Side-chain replacements in a minibinder against a Halomonas DUF2267 protein

The target was a DUF2267 domain-containing protein from Halomonas.

Target sequence: MSDTGLDVFHKTLQKTHIWLDELMQERPNCSKQEAWHTLCATLRTLRDKLPADLAAHFAAQLPLLLRGAFYEQYDPAQQPMPLRSQEEFLQQVQSTPGMIERVDADTVSAVLRVVSRQVDPGLTDKLRQALSEETRSLWAA

Starting sequence of the 93-residue minibinder: SSAIYKEALEVFVDAADDVESGVYSEEMIKKTRELIRNMKKNGVLLDEPFIRILLRLLYVDLDGIDLKRVDEFTKLVLKIVKEVEEEDAAANN

Every structure and binding outcome described here was computed, not measured in an experiment.

The first mutant changed the binder's Ile53 to Lys, and predicted affinity fell. From helix 3, the isoleucine had rested against the target's Leu65, Ala69 and Glu72. The lysine version could not be placed reliably on the target. Although lysine could in principle pair with Glu72, its charge probably suited the nonpolar leucine and alanine poorly.

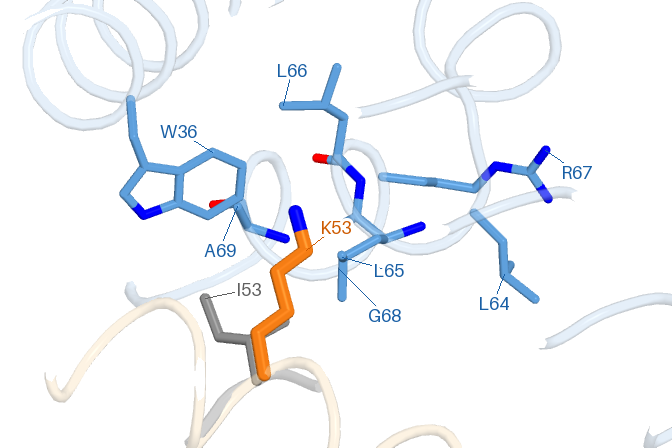
Ile53 to Lys, laid onto the earlier design's pose, with the old side chain gray, the new one orange and target residues including Leu65 and Ala69 blue. Each close-up shows one of several predicted models, with close polar atoms joined by dashes; some don't hold up in repeat predictions, and the text doesn't count them.

Changing Ser2 to Asn, in the loop at the binder's N-terminus, left predicted affinity about where it was. Both side chains only grazed the target's His10 and Gln14, so exchanging one small polar group for another apparently mattered little. The replacement was not kept.

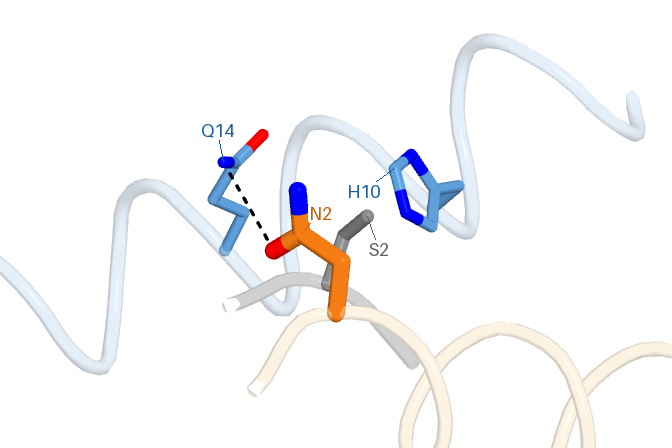
Ser2 to Asn beside the target's His10 and Gln14.

The Leu54 to Glu mutant, altered in binder helix 3, scored below the starting design. Leucine had sat among the target's Phe9, Leu13 and Leu65, and with glutamate no dependable binding arrangement emerged. Burying a carboxylate among nonpolar groups strips away its water without offering a partner, a likely reason for the loss.

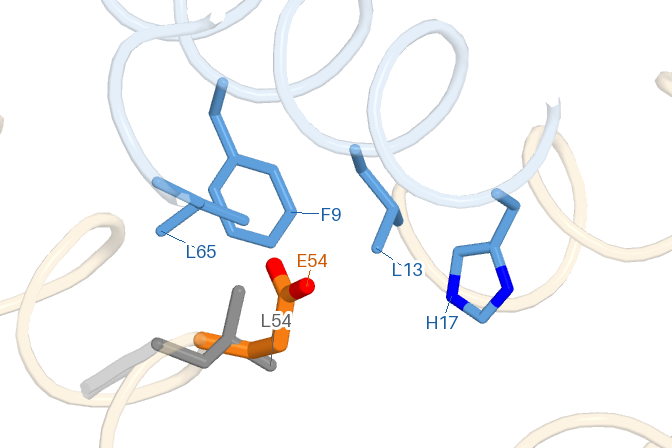
Leu54 to Glu among the target's Phe9, Leu13, His17 and Leu65.

In the binder loop leading into helix 3, Leu45 to Lys was predicted to diminish binding. The leucine had lain against the target's Lys32, Gln33 and Trp36. The mutant's position on the target was uncertain, but lysine plausibly covered the tryptophan less well while bringing a positive charge close to that of Lys32.

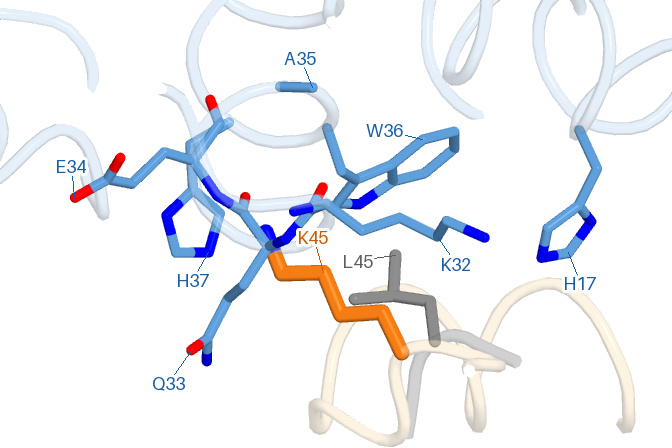
Leu45 to Lys, overlaid on the earlier design's pose, with the target's Lys32, Gln33 and Trp36.

With Phe50 changed to Trp in helix 3, the binder underperformed the starting design in silico. The phenyl ring had been surrounded by the target's Leu13, His17, Trp36 and Leu65, residues drawn from distant parts of that chain. No convincing complex was modelled with tryptophan, whose double ring may have been too large for the space.

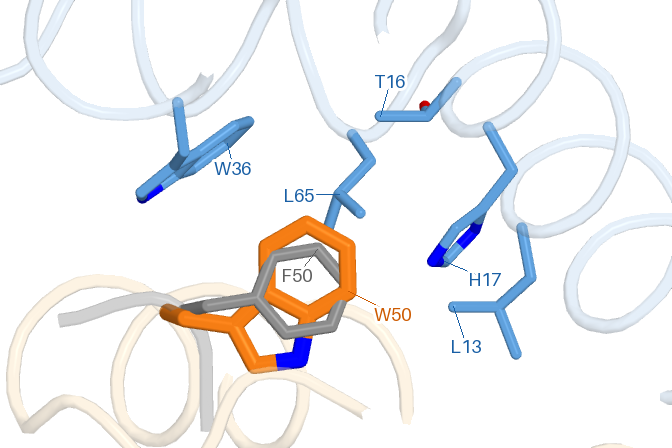
Phe50 to Trp amid the target's Leu13, His17, Trp36 and Leu65.

Phe50 to Tyr, at the same binder position, lowered predicted affinity too. Tyrosine adds only a hydroxyl, yet that was enough to leave the binding geometry in doubt. Together, the two replacements suggested a snug pocket that accepted neither a broader ring nor a longer one with a polar tip.

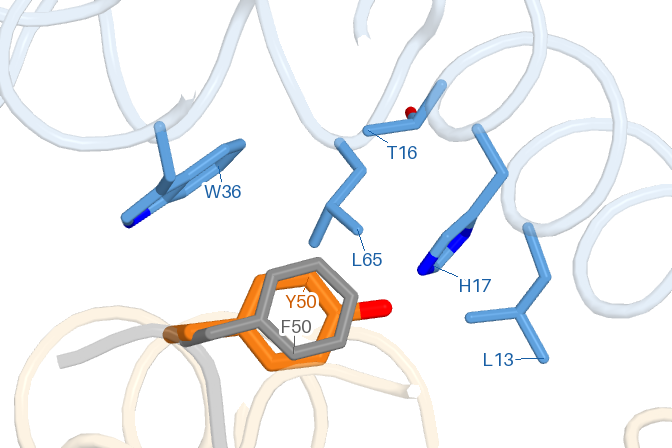
Phe50 to Tyr with the target's Leu13, Thr16, His17, Trp36 and Leu65.

A mutant carrying Leu45 to His in the binder loop scored below the starting design. Its placement was too uncertain to show what became of leucine's contacts with the target's Lys32, Gln33 and Trp36. Histidine and lysine differ in shape but are both more polar than leucine, which pointed to a preference for a hydrophobic side chain here.

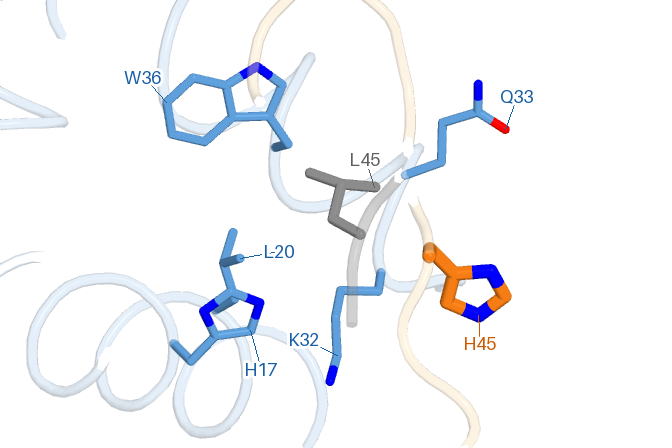
Leu45 to His, superimposed on the earlier design's pose, near the target's His17, Lys32, Gln33 and Trp36.

Gly43 to Asp, in the same binder loop, made no appreciable difference to predicted binding. Glycine had formed a backbone hydrogen bond with the target's Lys32, and aspartate kept it while adding a salt bridge to that lysine. The new attraction may have been offset by the cost of drawing both charges away from water. Glycine stayed.

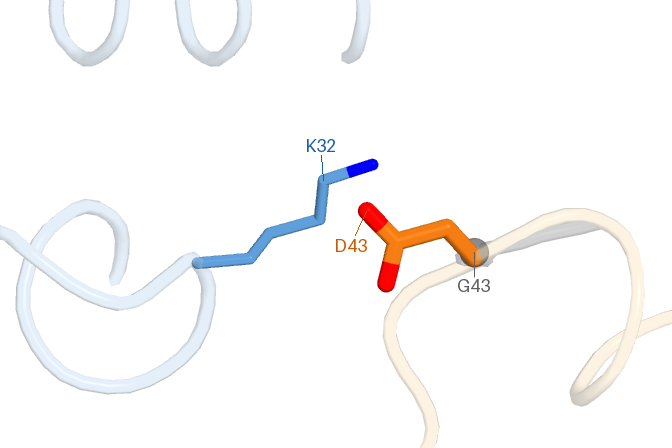
Gly43 to Asp next to the target's Lys32.

On binder helix 1, Tyr5 to Trp scored about level with the starting design and was not carried forward. Tyrosine had leaned on the target's Leu13, Gln14 and His17. Tryptophan retained Leu13 and His17 but gave up Gln14, and the binder's Leu54 lost touch with the target's Leu65. Either aromatic ring seemed able to cover this surface adequately.

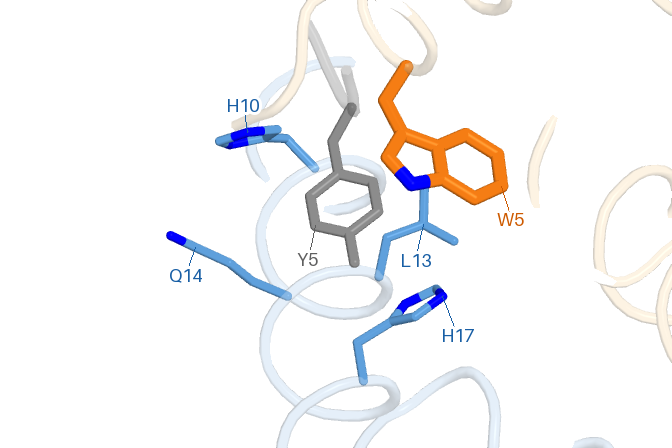
Tyr5 to Trp alongside the target's His10, Leu13, Gln14 and His17.

When the binder's Arg56 was changed to His in helix 3, predicted affinity fell. Arginine had made a salt bridge with the target's Glu72, whereas the mutant had no well-defined bound position. Histidine is shorter and mostly uncharged at neutral pH, so it probably could not sustain that pairing.

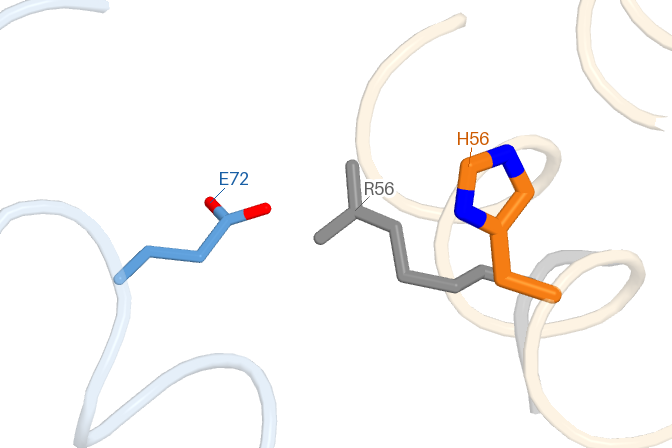
Arg56 to His near the target's Glu72.

Further along binder helix 3, Leu58 to Trp was predicted to diminish binding. Leucine had fitted against the target's Met1 and Phe9. The model of the mutant complex was unreliable, but since tryptophan is also largely hydrophobic, its bulk was the likelier problem. The starting sequence remained the best design so far.

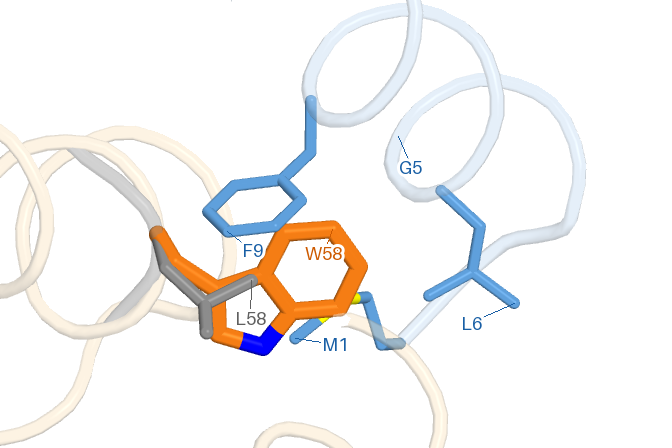
Leu58 to Trp, laid onto the earlier design's pose, with the target's Met1, Gly5, Leu6 and Phe9.

The replacement of Leu9 with Gln, in binder helix 1, raised predicted affinity by a large margin. Leucine had made only packing contacts, with the target's Leu6 and Phe9. Glutamine preserved these, extended the packing to the target's His10, and formed hydrogen bonds with that histidine's side chain and the backbone of Leu6 and His10. Its methylene groups apparently did much of leucine's job, while its amide engaged polar groups that a hydrocarbon could not. This mutant became the best design so far.

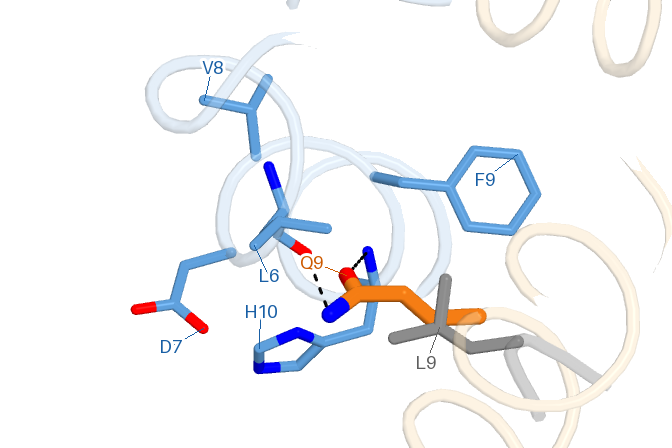
Leu9 to Gln against the target's Leu6, Phe9 and His10.

Added to the Gln9 design, Pro49 to Ser in helix 3 was predicted to boost binding greatly. Proline had scarcely reached the target's Trp36, but serine formed a hydrogen bond with it. The binder's nearby Asp47 also gained a hydrogen bond to Trp36 and new packing against the target's Trp36 and His37. The benefit may have come both from the hydroxyl and from removing proline's rigid ring, letting the adjoining loop settle closer. Ser49 joined Gln9 in the best design so far.

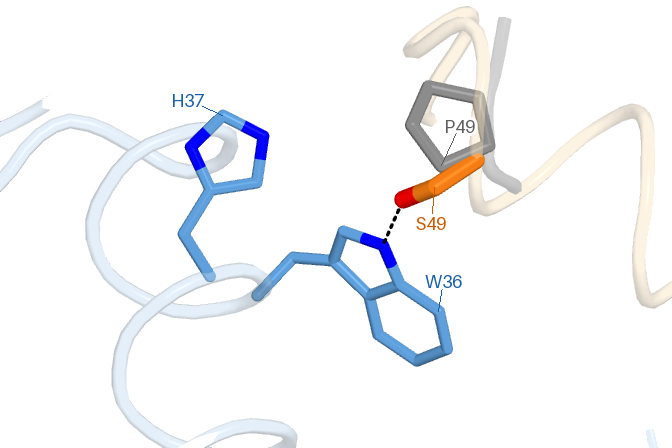
Pro49 to Ser beside the target's Trp36 and His37.

Arg52 to Lys, in binder helix 3, scored on a par with the best design so far. In that design the arginine formed a salt bridge with the target's Glu72, while lysine made no lasting contact with the target. This bridge seemed to contribute little, although the arginine was retained.

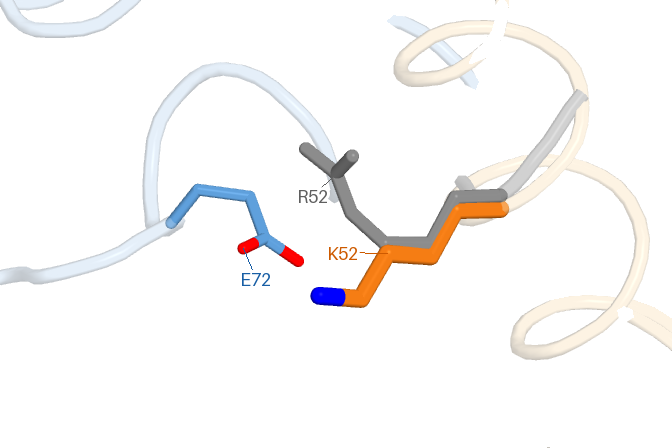
Arg52 to Lys with the target's Glu72.

The Leu58 to Asn mutant underperformed the best design so far in silico. From helix 3, asparagine still touched the target's Phe9 but lost leucine's contact with Met1, and the binder's Val13 came away from the target's Leu6. With both a smaller polar residue and the bulky tryptophan faring worse, this position appeared to favor a medium-sized hydrophobic side chain.

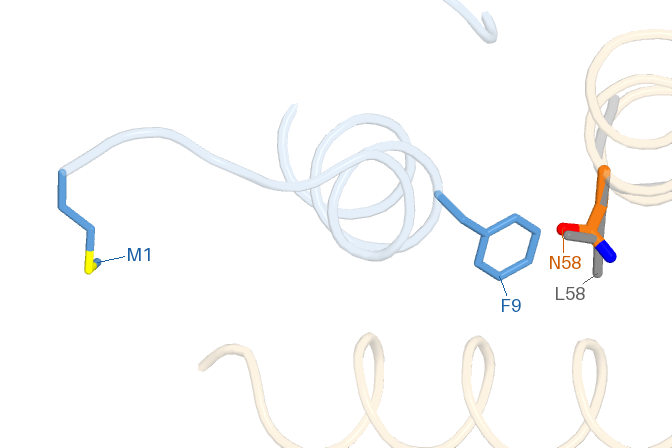
Leu58 to Asn by the target's Met1 and Phe9.

Changing the binder's Leu54 to Ala gave a mutant that scored above the best design so far. Leucine had contacted the target's Phe9, Leu13 and Leu65, and alanine reached only Phe9, so the contacts alone did not explain the gain. Alanine favors helices and may have eased crowding around helix 3, without the charge that glutamate had brought to this nonpolar patch. Ala54 was carried forward with Gln9 and Ser49.

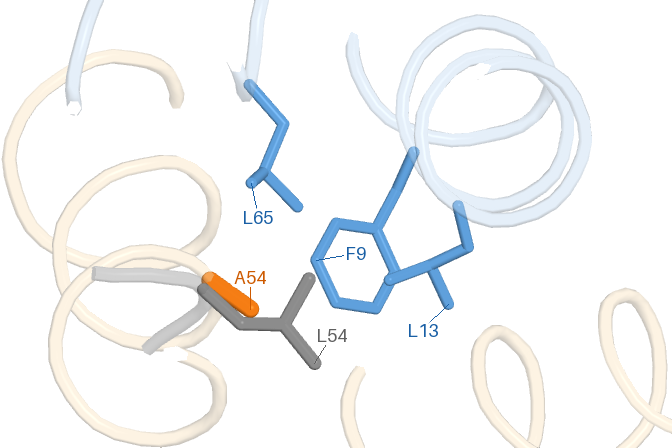
Leu54 to Ala facing the target's Phe9, Leu13 and Leu65.

With Gln9 changed to Tyr in binder helix 1, predicted affinity fell. Tyrosine lay against the target's Gly5, Leu6 and Phe9 but made none of glutamine's hydrogen bonds to His10 and the nearby backbone. Elsewhere, the binder's Lys6 shifted from the target's His10 to Leu6, and the binder's Ala54 and Leu57 lost the target's Phe9 and Leu65, respectively. A new hydrogen bond from the binder's Tyr5 to the target's His17 evidently did not compensate.

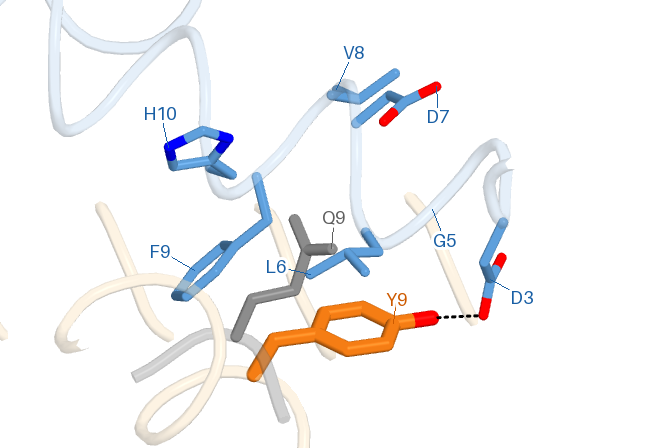
Gln9 to Tyr near the target's Gly5, Leu6, Phe9 and His10.

Gln9 to Ile was likewise predicted to diminish binding. Isoleucine kept the packing against the target's Phe9 and His10, but lost Leu6 and all of glutamine's hydrogen bonds. The binder's Leu57 and Leu62 gained contact with Phe9, while its Val13 and Ile53 parted from the target's Met1 and Trp36, respectively. Glutamine had now outscored leucine, tyrosine and isoleucine, most likely because of its well-placed amide.

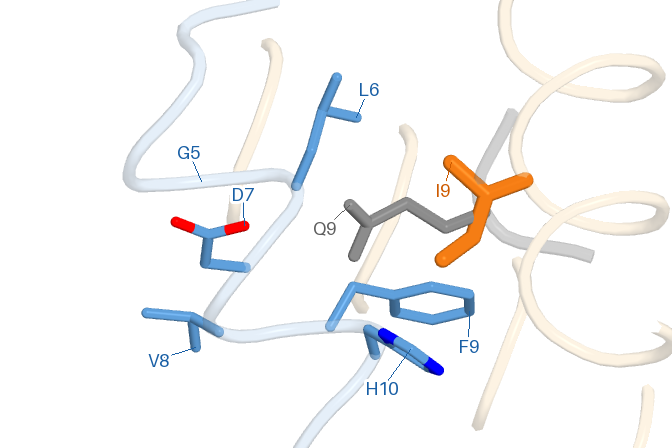
Gln9 to Ile with the target's Leu6, Phe9 and His10.

Tyr5 to Ile, in binder helix 1, scored below the best design so far. Isoleucine still met the target's His10, Leu13 and Gln14 but no longer reached His17, and the binder's Gln9 lost its packing and hydrogen bonds with His10. Since tryptophan had been tolerated earlier, a large aromatic ring may be needed to reach His17, and it may also help hold Gln9 in place.

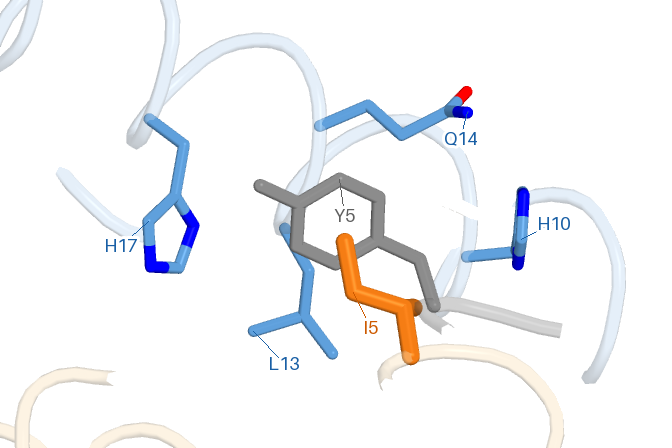
Tyr5 to Ile alongside the target's His10, Leu13, Gln14 and His17.

The best design overall combined Leu9 to Gln, Pro49 to Ser and Leu54 to Ala. It scored far above the starting design, and its interface was predicted with confidence.

Final sequence: SSAIYKEAQEVFVDAADDVESGVYSEEMIKKTRELIRNMKKNGVLLDESFIRIALRLLYVDLDGIDLKRVDEFTKLVLKIVKEVEEEDAAANN

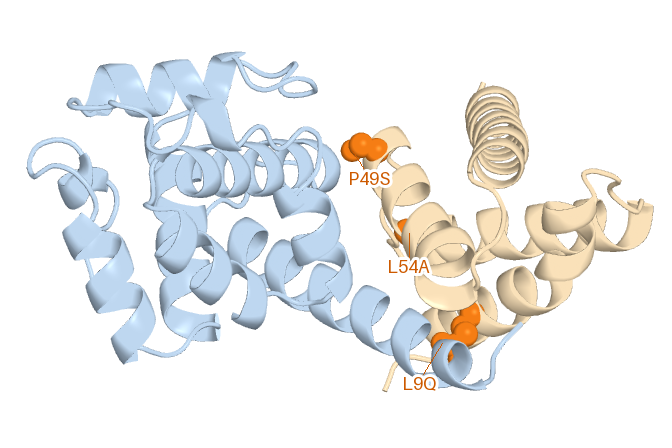
The whole final complex, with the target pale blue, the binder pale orange and the side chains of Gln9, Ser49 and Ala54 as orange spheres.

Against this target, the predictions favored a closely fitted hydrophobic center with hydrogen bonds on either side. The binder's Phe50 sat among the target's Leu13, Thr16, His17, Trp36 and Leu65, and neither tyrosine nor tryptophan could stand in for it. Around it, the binder did best with medium-sized aliphatic side chains at Leu45, Ile53 and Leu58, and a small nonpolar one at position 54.

On one side, the predictions preferred glutamine at binder position 9, bonding to the target's His10 and neighboring backbone, along with an aromatic ring at position 5. On the other, they preferred serine at binder position 49, which joined Asp47 in bonding to the target's Trp36. Arginine was favored over histidine at binder position 56, although its salt bridge was absent from the final model. Positions 2, 43 and 52 were indifferent to the replacements tried.

The changes to avoid, by these predictions, were charged or polar side chains at the binder's hydrophobic positions, extra bulk at 50 or 58, and the loss of the amide at 9 or the aromatic ring at 5.